A helical protein surface can set a binder two chemical tasks at once. Its greasy side chains favor being covered, while the charged ones beside them give up their water only at a cost, unless they are offered a suitable partner. We faced such a mixed surface on a nucleoside 2-deoxyribosyltransferase from Gammaproteobacteria, and our binder was a nanobody. All the structures and effects that follow are a model's predictions, and none has been checked by experiment.

The target had this sequence: MKRIYLAGPEVFLSDAVSIGDQKKKICEAYGFEGIFPLDNILELNEPSPQQNGLKIGRANEELIESCDIVIANMTPFRGASCDVGTAYEMGFGKALGKTVLAYSNNSDLFLKRNLDQLPNAKQVDEQTYVDGIGMTLENFGLIDNLMLDNAVSGPIELENVGVFYDQTDVYRNLRAFIRCLEQLKNDAKAA

The nanobody started as: EVQLVESGGGVVQPGGSLRLSCAASGSISSFNVWAWYRQAPGKQRELVALITIGSSTDSADSVKGRFTISRVNAKDTVYLQMNSLRPEDTALYYCYMLQIFETGVEEYWGQGTLVTVSS

Predicted starting complex, target first:
Amino acid sequence: MKRIYLAGPEVFLSDAVSIGDQKKKICEAYGFEGIFPLDNILELNEPSPQQNGLKIGRANEELIESCDIVIANMTPFRGASCDVGTAYEMGFGKALGKTVLAYSNNSDLFLKRNLDQLPNAKQVDEQTYVDGIGMTLENFGLIDNLMLDNAVSGPIELENVGVFYDQTDVYRNLRAFIRCLEQLKNDAKAA
Amino acid sequence: EVQLVESGGGVVQPGGSLRLSCAASGSISSFNVWAWYRQAPGKQRELVALITIGSSTDSADSVKGRFTISRVNAKDTVYLQMNSLRPEDTALYYCYMLQIFETGVEEYWGQGTLVTVSS
């Protein structure tokens, strides 16, 4: 049974354990073993909180090494881009030769999300935008930073989840995640 | 609540065939996964075959080329065609289905149907 590391900002939700359990159950129903980072039992008794944080980081790298696949929730988190921890995990998995799949519950292109957050951004020619201090914005028609899009082995699965009263619901939607699992089943069939 | 009822189990000789059926008490066309599991005495329950809503199918290596899962939405029924049966296929066979919601999942299990392969 292939093992899937479930990367994403869900670990920061107040109900993270419940969301992780749901994703693991879905993985199992698809014939995979889902690995959620919070499942790792660690003693966080280091002399400092900094050392505890680094201990968690090393443990997560070991989990990724033990998996065959990384599925990353790239839904923009605390900005226009993917959670930086998730982005690191995608790159780490790719470098180890793991299959990296990803999804986002925001279907806007990276440029649009940056422009939405940068009111002083300007278009300076047909394809070039700059921010309010003159630094260029990526404009390759990609979902996120080109390094993240490049890390993904197949198409990035997209949803456009509306946010009404609970802004954290965008991180919980499972439809694009399920399509990542469908992608894995289709790829295995083609192999 | 959807209930699953398996049928078609029985005693068959090695090399024989059986077809298992799983009838659902309600609509299953919008579910995400339809599957068969089996459990032999003293062993862990194992996946035999599955279909996903994306129409992908998969099966355990031990049954590839011999077992075929199918579903007929109009009948709310899932089938397992078992050919070239072997004594090691002797087990209790369970129908399983998964329905996924935005906020959760629901699993459905049948009670099982016994398949015995013996001379």
């Amino acid at each position: 049974m292939k093992r899937i590391y479930l990367a994403g900002p869900e670990v920061f939700l107040s109900d993270a354990v419940s969301i992780g359990d749901q994703k693991k159950k879905i993985c199992e129903a698809y014939g995979f073993e889902g690995i959620f980072p919070l499942d790792n039992i660690l003693e966080l008794n280091e002399p400092s909180p900094q050392q505890n944080g680094l201990k968690i980081g090393r443990a997560n790298e070991e989990l990724i090494e033990s998996c065959d696949i990384v599925i990353a929730n790239m839904t923009p988190f605390r900005g226009a881009s993917c959670d930086v921890g998730t982005a690191y995990e995608m790159g780490f998995g790719k470098a180890l030769g793991k299959t990296v799949l990803a999804y986002s519950n925001n279907s806007d292109l990276f440029l649009k999300r940056n422009l939405d957050q940068l009111p002083n951004a300007k278009q300076v020619d047909e394809q070039t935008y700059v921010d309010g201090i003159g630094m260029t914005l990526e404009n390759f028609g990609l979902i996120d930073n080109l390094m993240l899009d490049n890390a993904v082995s197949g198409p990035i699965e997209l949803e456009n989840v509306g946010v009404f009263y609970d802004q954290t619901d965008v991180y919980r939607n499972l439809r694009a995640f399920i399509r990542c699992l469908e992608q894995l089943k289709n790829d295995a069939k083609a192999a | 609540e959807v209930q699953l009822v398996e049928s078609g189990g029985g005693v068959v000789q090695p090399g024989g065939s059986l077809r298992l059926s799983c009838a659902a008490s309600g609509s299953i066309s919008s579910f995400n996964v339809w599957a068969w599991y089996r459990q032999a005495p003293g062993k862990q329950r194992e996946l035999v075959a599955l279909i996903t809503i994306g129409s992908s199918t998969d099966s355990a290596d031990s049954v590839k080329g011999r077992f075929t899962i199918s579903r007929v939405n109009a009948k709310d029924t899932v089938y397992l065609q078992m050919n070239s049966l072997r004594p090691e296929d002797t087990a209790l066979y369970y129908c399983y289905m998964l329905q996924i919601f935005e906020t959760g999942v629901e699993e459905y299990w049948g009670q099982g149907t016994l398949v015995t392969v013996s001379s």

Residues are numbered sequentially along each chain, not by an antibody scheme. In the starting model, the nanobody's Val33, in CDR1, lay against the target's Ala29 and Tyr30. CDR2 met the target's Tyr30, Glu182, Lys185 and Asn186, while CDR3 covered the target's Ile26, Leu174 and Ile178 and paired acidic side chains with its Lys25 and Arg175. A script chose the swaps, all in the nanobody, and each trial was compared with the parent, the best design up to that point.

In the first trial, Val33Lys with Val105Glu was predicted to be severely damaging. Val33 had rested on the target's Ala29 and Tyr30, and Val105, in CDR3, on its Lys25 and Ile26. The variant could not be placed reliably. Burying charges where valines had been was a plausible cause, though the swaps could not be separated.

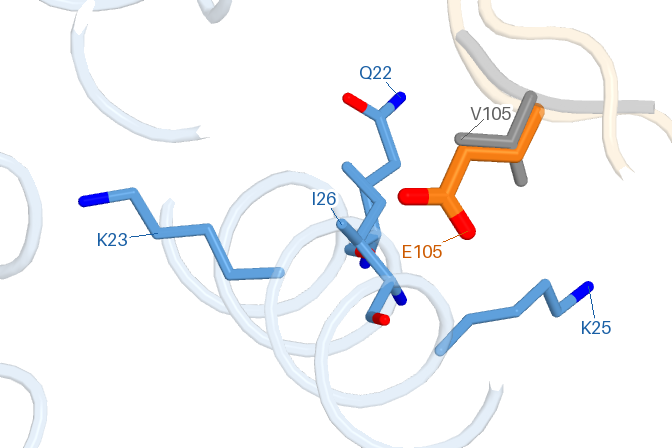
Val105Glu is overlaid on the parent's pose near the target's Gln22, Lys25 and Ile26, with the old side chain gray, the new one orange and target residues blue. These views use one predicted model apiece and draw its polar contacts as dashes; a bond that most other predictions lack is treated as absent in the text.

Trial two combined Thr52Ile, Gly54Glu and Ser56Asn in CDR2, and predicted affinity decreased sharply. Thr52 and the Gly54 backbone had hydrogen-bonded to the target's Glu182, and Ser56 to its Asn186. No dependable pose emerged, but removing a hydroxyl and adding an acid both seemed ill suited to a nearby carboxylate.

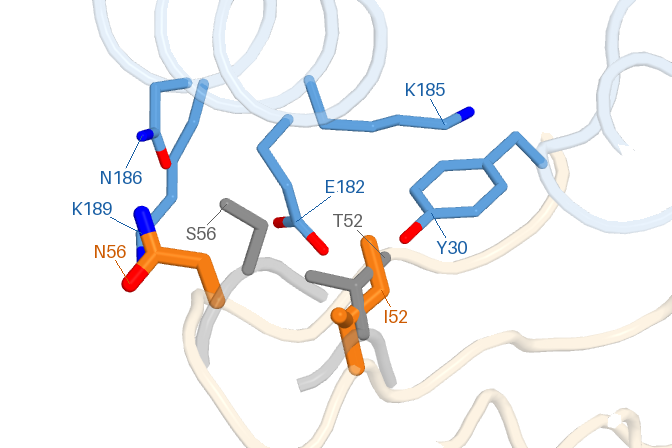
Thr52Ile and Ser56Asn are overlaid on the parent's pose beside the target's Tyr30, Glu182, Lys185 and Asn186.

With Ser56Thr, Val105Arg and Glu107Phe, trial three was predicted to bind much more weakly. Its pose was uncertain. Threonine kept a hydroxyl at 56, but the CDR3 swaps removed the salt bridge from Glu107 to the target's Lys25 and put a positive charge near that lysine, possibly making the region repulsive.

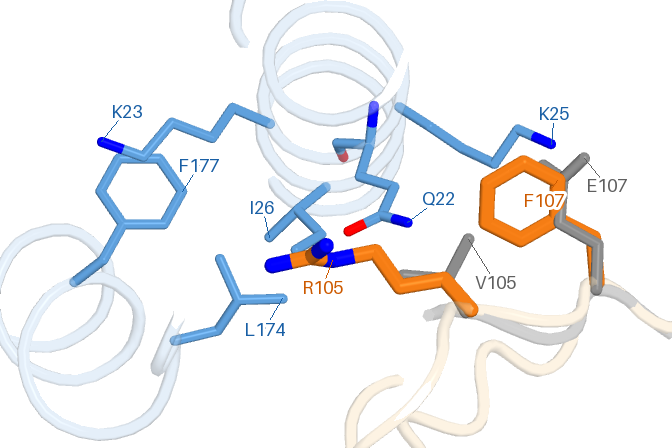
Val105Arg and Glu107Phe are superimposed on the parent's pose near the target's Gln22, Lys25 and Ile26.

Gly54Arg, alone in trial four, was predicted to weaken binding. Glycine had donated a backbone hydrogen bond to the target's Glu182. Arginine merely leaned on that glutamate, forming no salt bridge, so an apparently complementary charge had cost a hydrogen bond.

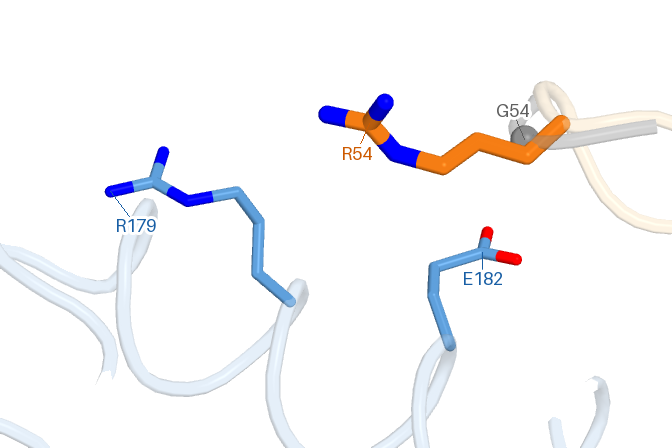
Gly54Arg is shown with the target's Arg179 and Glu182.

Trial five reversed a CDR2 charge with Asp58Arg, and predicted affinity decreased. Aspartate had formed a salt bridge with the target's Lys185. Arginine instead hydrogen-bonded to the backbone of the target's Gly31 and touched its Phe32 and Asn186, while the nanobody's Leu50 and Ser56 stopped packing against Lys185. The new contacts apparently could not replace the hold on that lysine.

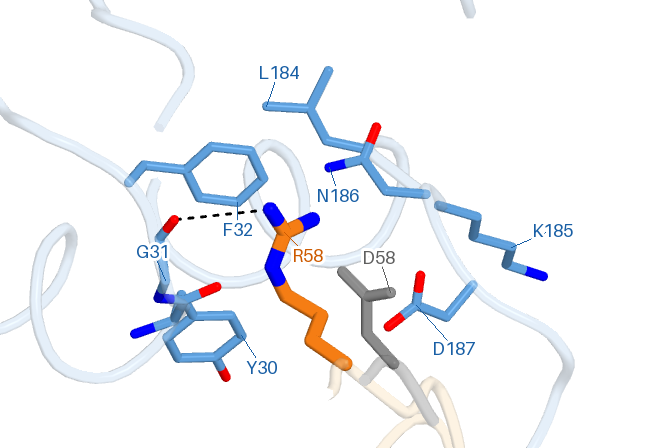
Asp58Arg appears among the target's Gly31, Phe32, Lys185 and Asn186.

Thr52Trp and Val105Ile, in trial six, were predicted to weaken binding greatly. Thr52 had sat against the target's Tyr30 and Glu182, and Val105 against its Lys25 and Ile26. Crowding by the large indole was a reasonable suspicion, but there was no reliable pose to confirm it.

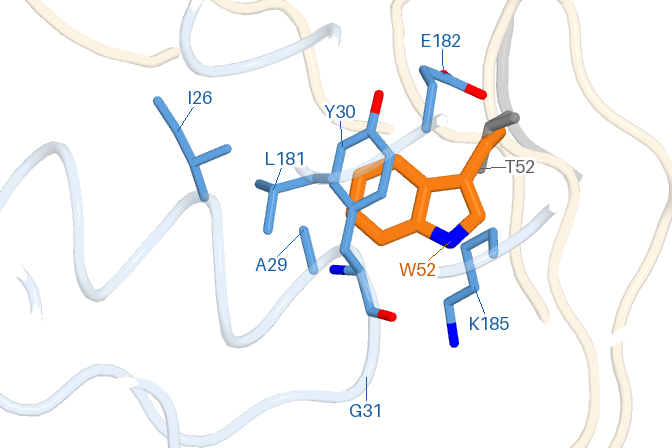
Thr52Trp is laid onto the parent's pose near the target's Tyr30, Glu182 and Lys185.

Trial seven made only Val33Leu, which was predicted to be highly damaging. Leucine still touched the target's Ala29 and Tyr30, and the nanobody's Ile53 gained a backbone hydrogen bond to the target's Glu182. However, the nanobody's Leu98 lost its packing on Ala29, and its Leu50 and Ser56 lost theirs on Lys185. The longer side chain may have wedged its neighbors away from the target.

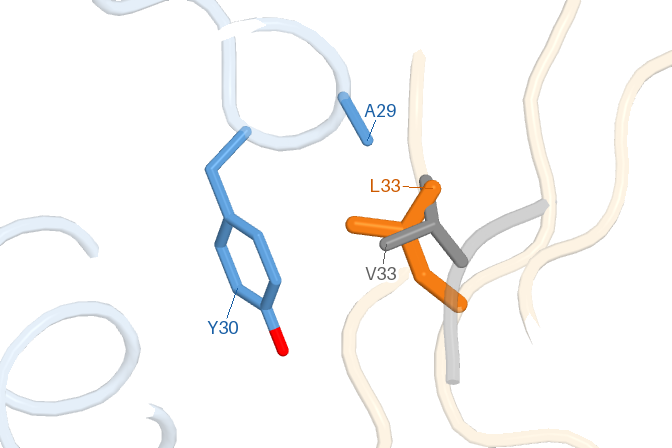
Val33Leu faces the target's Ala29 and Tyr30.

For Ile53Leu with Glu107Ile, trial eight, predicted affinity decreased steeply. Ile53, in CDR2, had only grazed the target's Glu182, whereas Glu107 had paired with its Lys25. The variant's position was unresolved, leaving the lost charge pair a likely but unproven explanation.

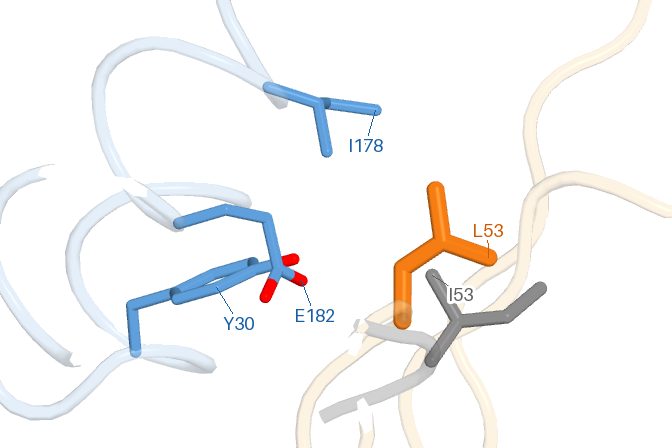
Ile53Leu is drawn with the target's Tyr30, Ile178 and Glu182.

In trial nine, Gly104Ser in CDR3 was predicted to be advantageous, and this design became the parent. Glycine had brushed the target's Gln22, and serine brushed both that residue and Leu174. Next door, the nanobody's Thr103 gained packing against the target's Arg172. Such light contacts explained little, although serine, being less flexible, may have steadied the loop.

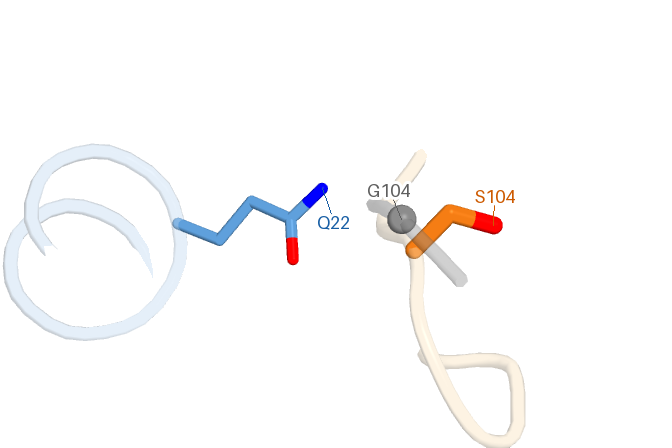
Gly104Ser sits near the target's Gln22.

Trial ten paired Phe101Leu with Glu107Ala in CDR3 and was predicted to bind far more weakly. Phe101 had made only glancing contact with the target's Leu174, while alanine could not keep the salt bridge to its Lys25. No trustworthy pose was found. Suspicion again fell on losing the glutamate, though phenylalanine might also have supported the loop.

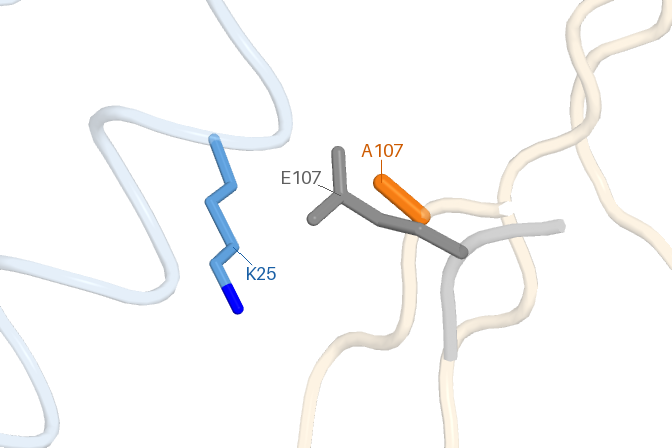
Glu107Ala is shown opposite the target's Lys25.

Ser29Phe, Ser56Arg and Glu102Asp, in trial eleven, were predicted to be tolerated, with little change, and the parent stayed. Nanobody position 29, in CDR1, made no lasting contact either way. Arg56 kept the hydrogen bond to the target's Asn186 and added a salt bridge to its Glu182. Asp102, in CDR3, kept the salt bridge to the target's Arg175 and a backbone hydrogen bond with its Leu174, but lost the bond to Asn173. Packing shifted elsewhere too, and gains and losses may have canceled.

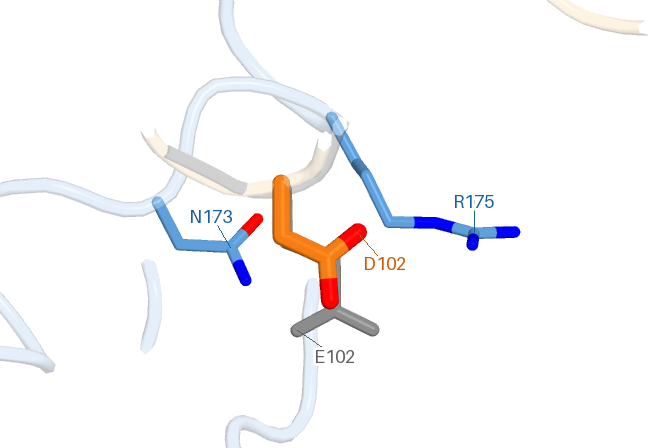
Glu102Asp is shown with the target's Asn173 and Arg175.

Trial twelve brought Tyr96Ile and Ile100Arg into CDR3, and these were predicted to be very damaging. Tyr96 had touched the target's Ala29, and Ile100 had covered its Ile26, Leu174 and Ile178. The model could not settle on a pose, but that greasy patch seemed a poor home for a charged group.

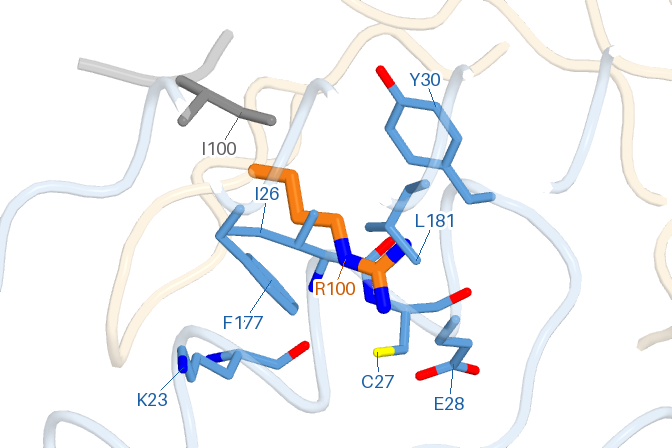
Ile100Arg is overlaid on the parent's pose near the target's Ile26, Tyr30 and Phe177.

Gly54Ser, in trial thirteen, left predicted affinity essentially unchanged and was not carried forward. Serine hydrogen-bonded to the target's Glu182, as the glycine backbone had. Set beside the arginine result, this suggested that the position suited a small residue able to preserve the bond.

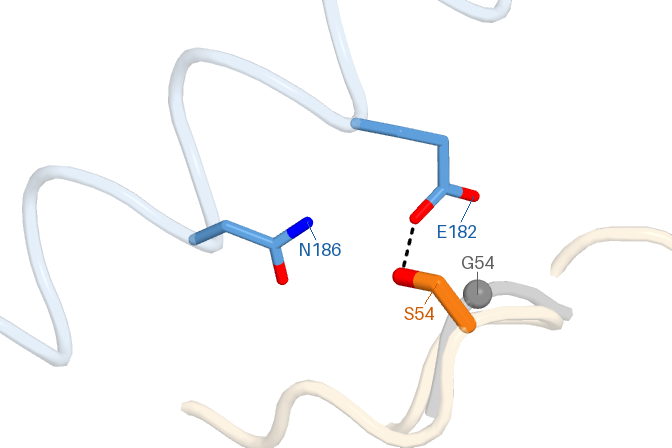
Gly54Ser lies beside the target's Glu182 and Asn186.

In trial fourteen, Thr103Lys in CDR3 was predicted to weaken binding. Lysine kept threonine's backbone hydrogen bond to the target's Gln22 and its packing on Arg172, and added a salt bridge to the target's Asp169. Meanwhile, the nanobody's Glu102 lost its bond to the target's Asn173. The contacts did not clearly explain the decline, though an exposed salt bridge often earns little.

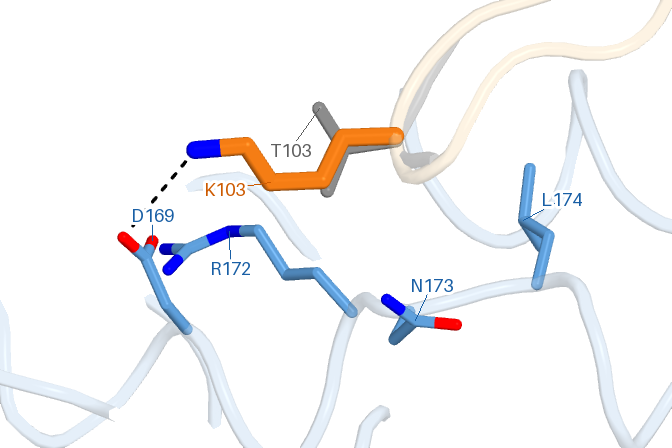
Thr103Lys is drawn with the target's Asp169, Arg172 and Asn173.

Trial fifteen combined Ser56Asn with Glu102Asp and was predicted to bind more tightly, so both swaps entered the parent. Serine had hydrogen-bonded to the target's Asn186, and asparagine's amide extended that bonding to its Glu182 and Lys189. The shorter Asp102 gave up the bond to the target's Asn173 and the packing on Arg175, but retained the salt bridge and backbone bond. The wider network at 56 may have helped, but neither swap was tried alone.

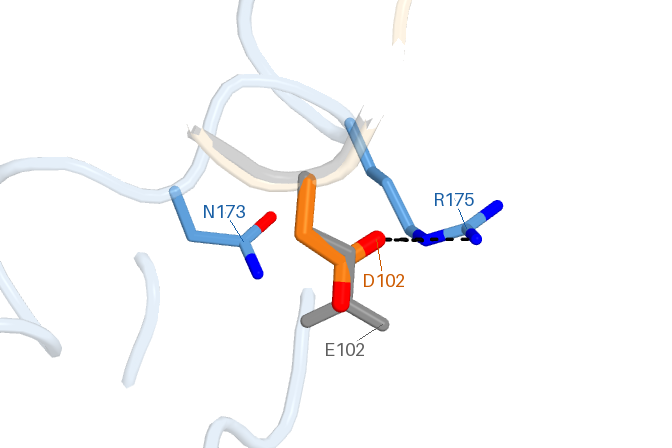
Glu102Asp appears beside the target's Asn173 and Arg175.

With Asp58Tyr, Tyr96Thr and Asp102Asn in trial sixteen, predicted affinity decreased drastically. Tyr58 scarcely reached the target's Lys185, Thr96 lost contact with its Ala29, and Asn102 kept the backbone bond to its Leu174 but no salt bridge to Arg175. The nanobody's unchanged Glu107 also lost its pairing with the target's Lys25. Undoing these charge pairs together probably contributed.

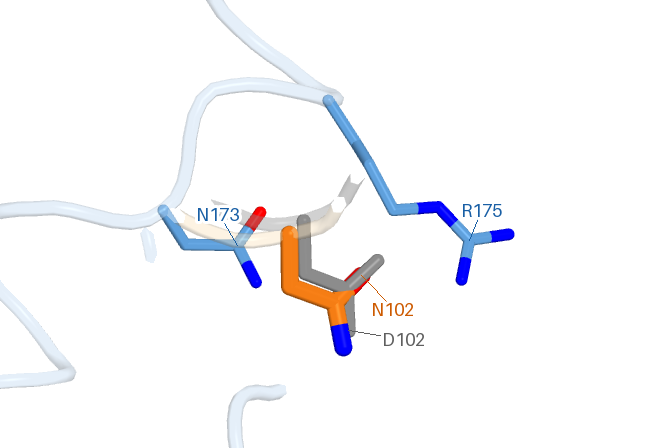
Asp102Asn is shown near the target's Asn173 and Arg175.

Trial seventeen made Asn32Ser, Asn56Ile and Val105Ile, which were predicted to strengthen binding and were all kept. In CDR1, Ser32 gave up faint contacts with the target's Tyr30 and Ile178. Ile56 traded hydrogen bonds for packing against the target's Lys185 and Asn186. Val105 had packed only on the target's Ile26 in this parent, and isoleucine also reached Gln22 and Lys25. Elsewhere, the nanobody's Phe31 settled against the target's Arg175, its Leu50 regained Lys185 and its Ile53 backbone bonded to Glu182, although its Tyr96 left Ala29. Broader packing plausibly helped, with no single swap isolated.

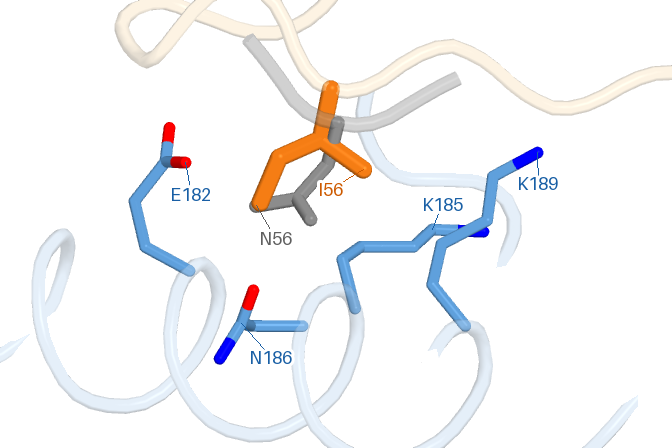
Asn56Ile is surrounded by the target's Glu182, Lys185, Asn186 and Lys189.

Leu98Arg, in trial eighteen, was predicted to weaken binding severely. This CDR3 leucine had lain on the target's Ile26 and Ala29. No credible pose remained, presumably because a long, charged side chain fitted badly on that nonpolar surface.

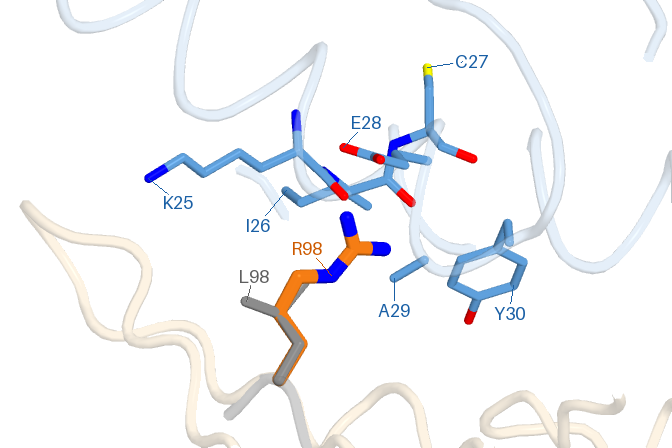
Leu98Arg is laid onto the parent's pose near the target's Lys25, Ile26, Ala29 and Tyr30.

The best design was therefore the one from trial seventeen. It differed from the start by Asn32Ser, Ser56Ile, Glu102Asp, Gly104Ser and Val105Ile, had a confidently modelled interface, and was predicted to bind much more tightly.

Its sequence was: EVQLVESGGGVVQPGGSLRLSCAASGSISSFSVWAWYRQAPGKQRELVALITIGSITDSADSVKGRFTISRVNAKDTVYLQMNSLRPEDTALYYCYMLQIFDTSIEEYWGQGTLVTVSS

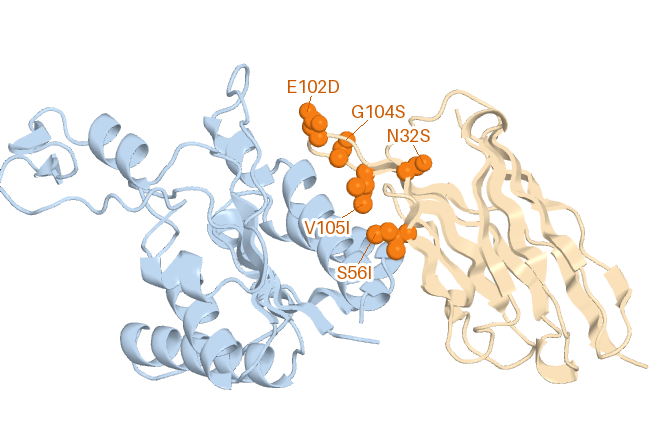
The whole final complex has the target in pale blue and the nanobody in pale orange, with side chains that differ from the start as orange spheres.

So what did this target want? The predictions favored a nonpolar core, with the nanobody's Val33, Leu50, Leu98, Ile100 and Ile105 covering the target's Ile26, Ala29, Tyr30, Leu174 and Ile178. Around it, they favored acids at nanobody positions 58, 102 and 107, facing the target's Lys185, Arg175 and Lys25, although only 58 was probed alone. The target's Glu182 was served by the nanobody's Thr52 and a small residue at 54. Serine was preferred to glycine at 104, and position 56 was permissive, with asparagine and then isoleucine appearing in improved designs. The things to avoid, by these predictions, were charge in the core, extra length at 33, loss of the surrounding acids, and long basic side chains at 54 or 103, even with a target carboxylate nearby.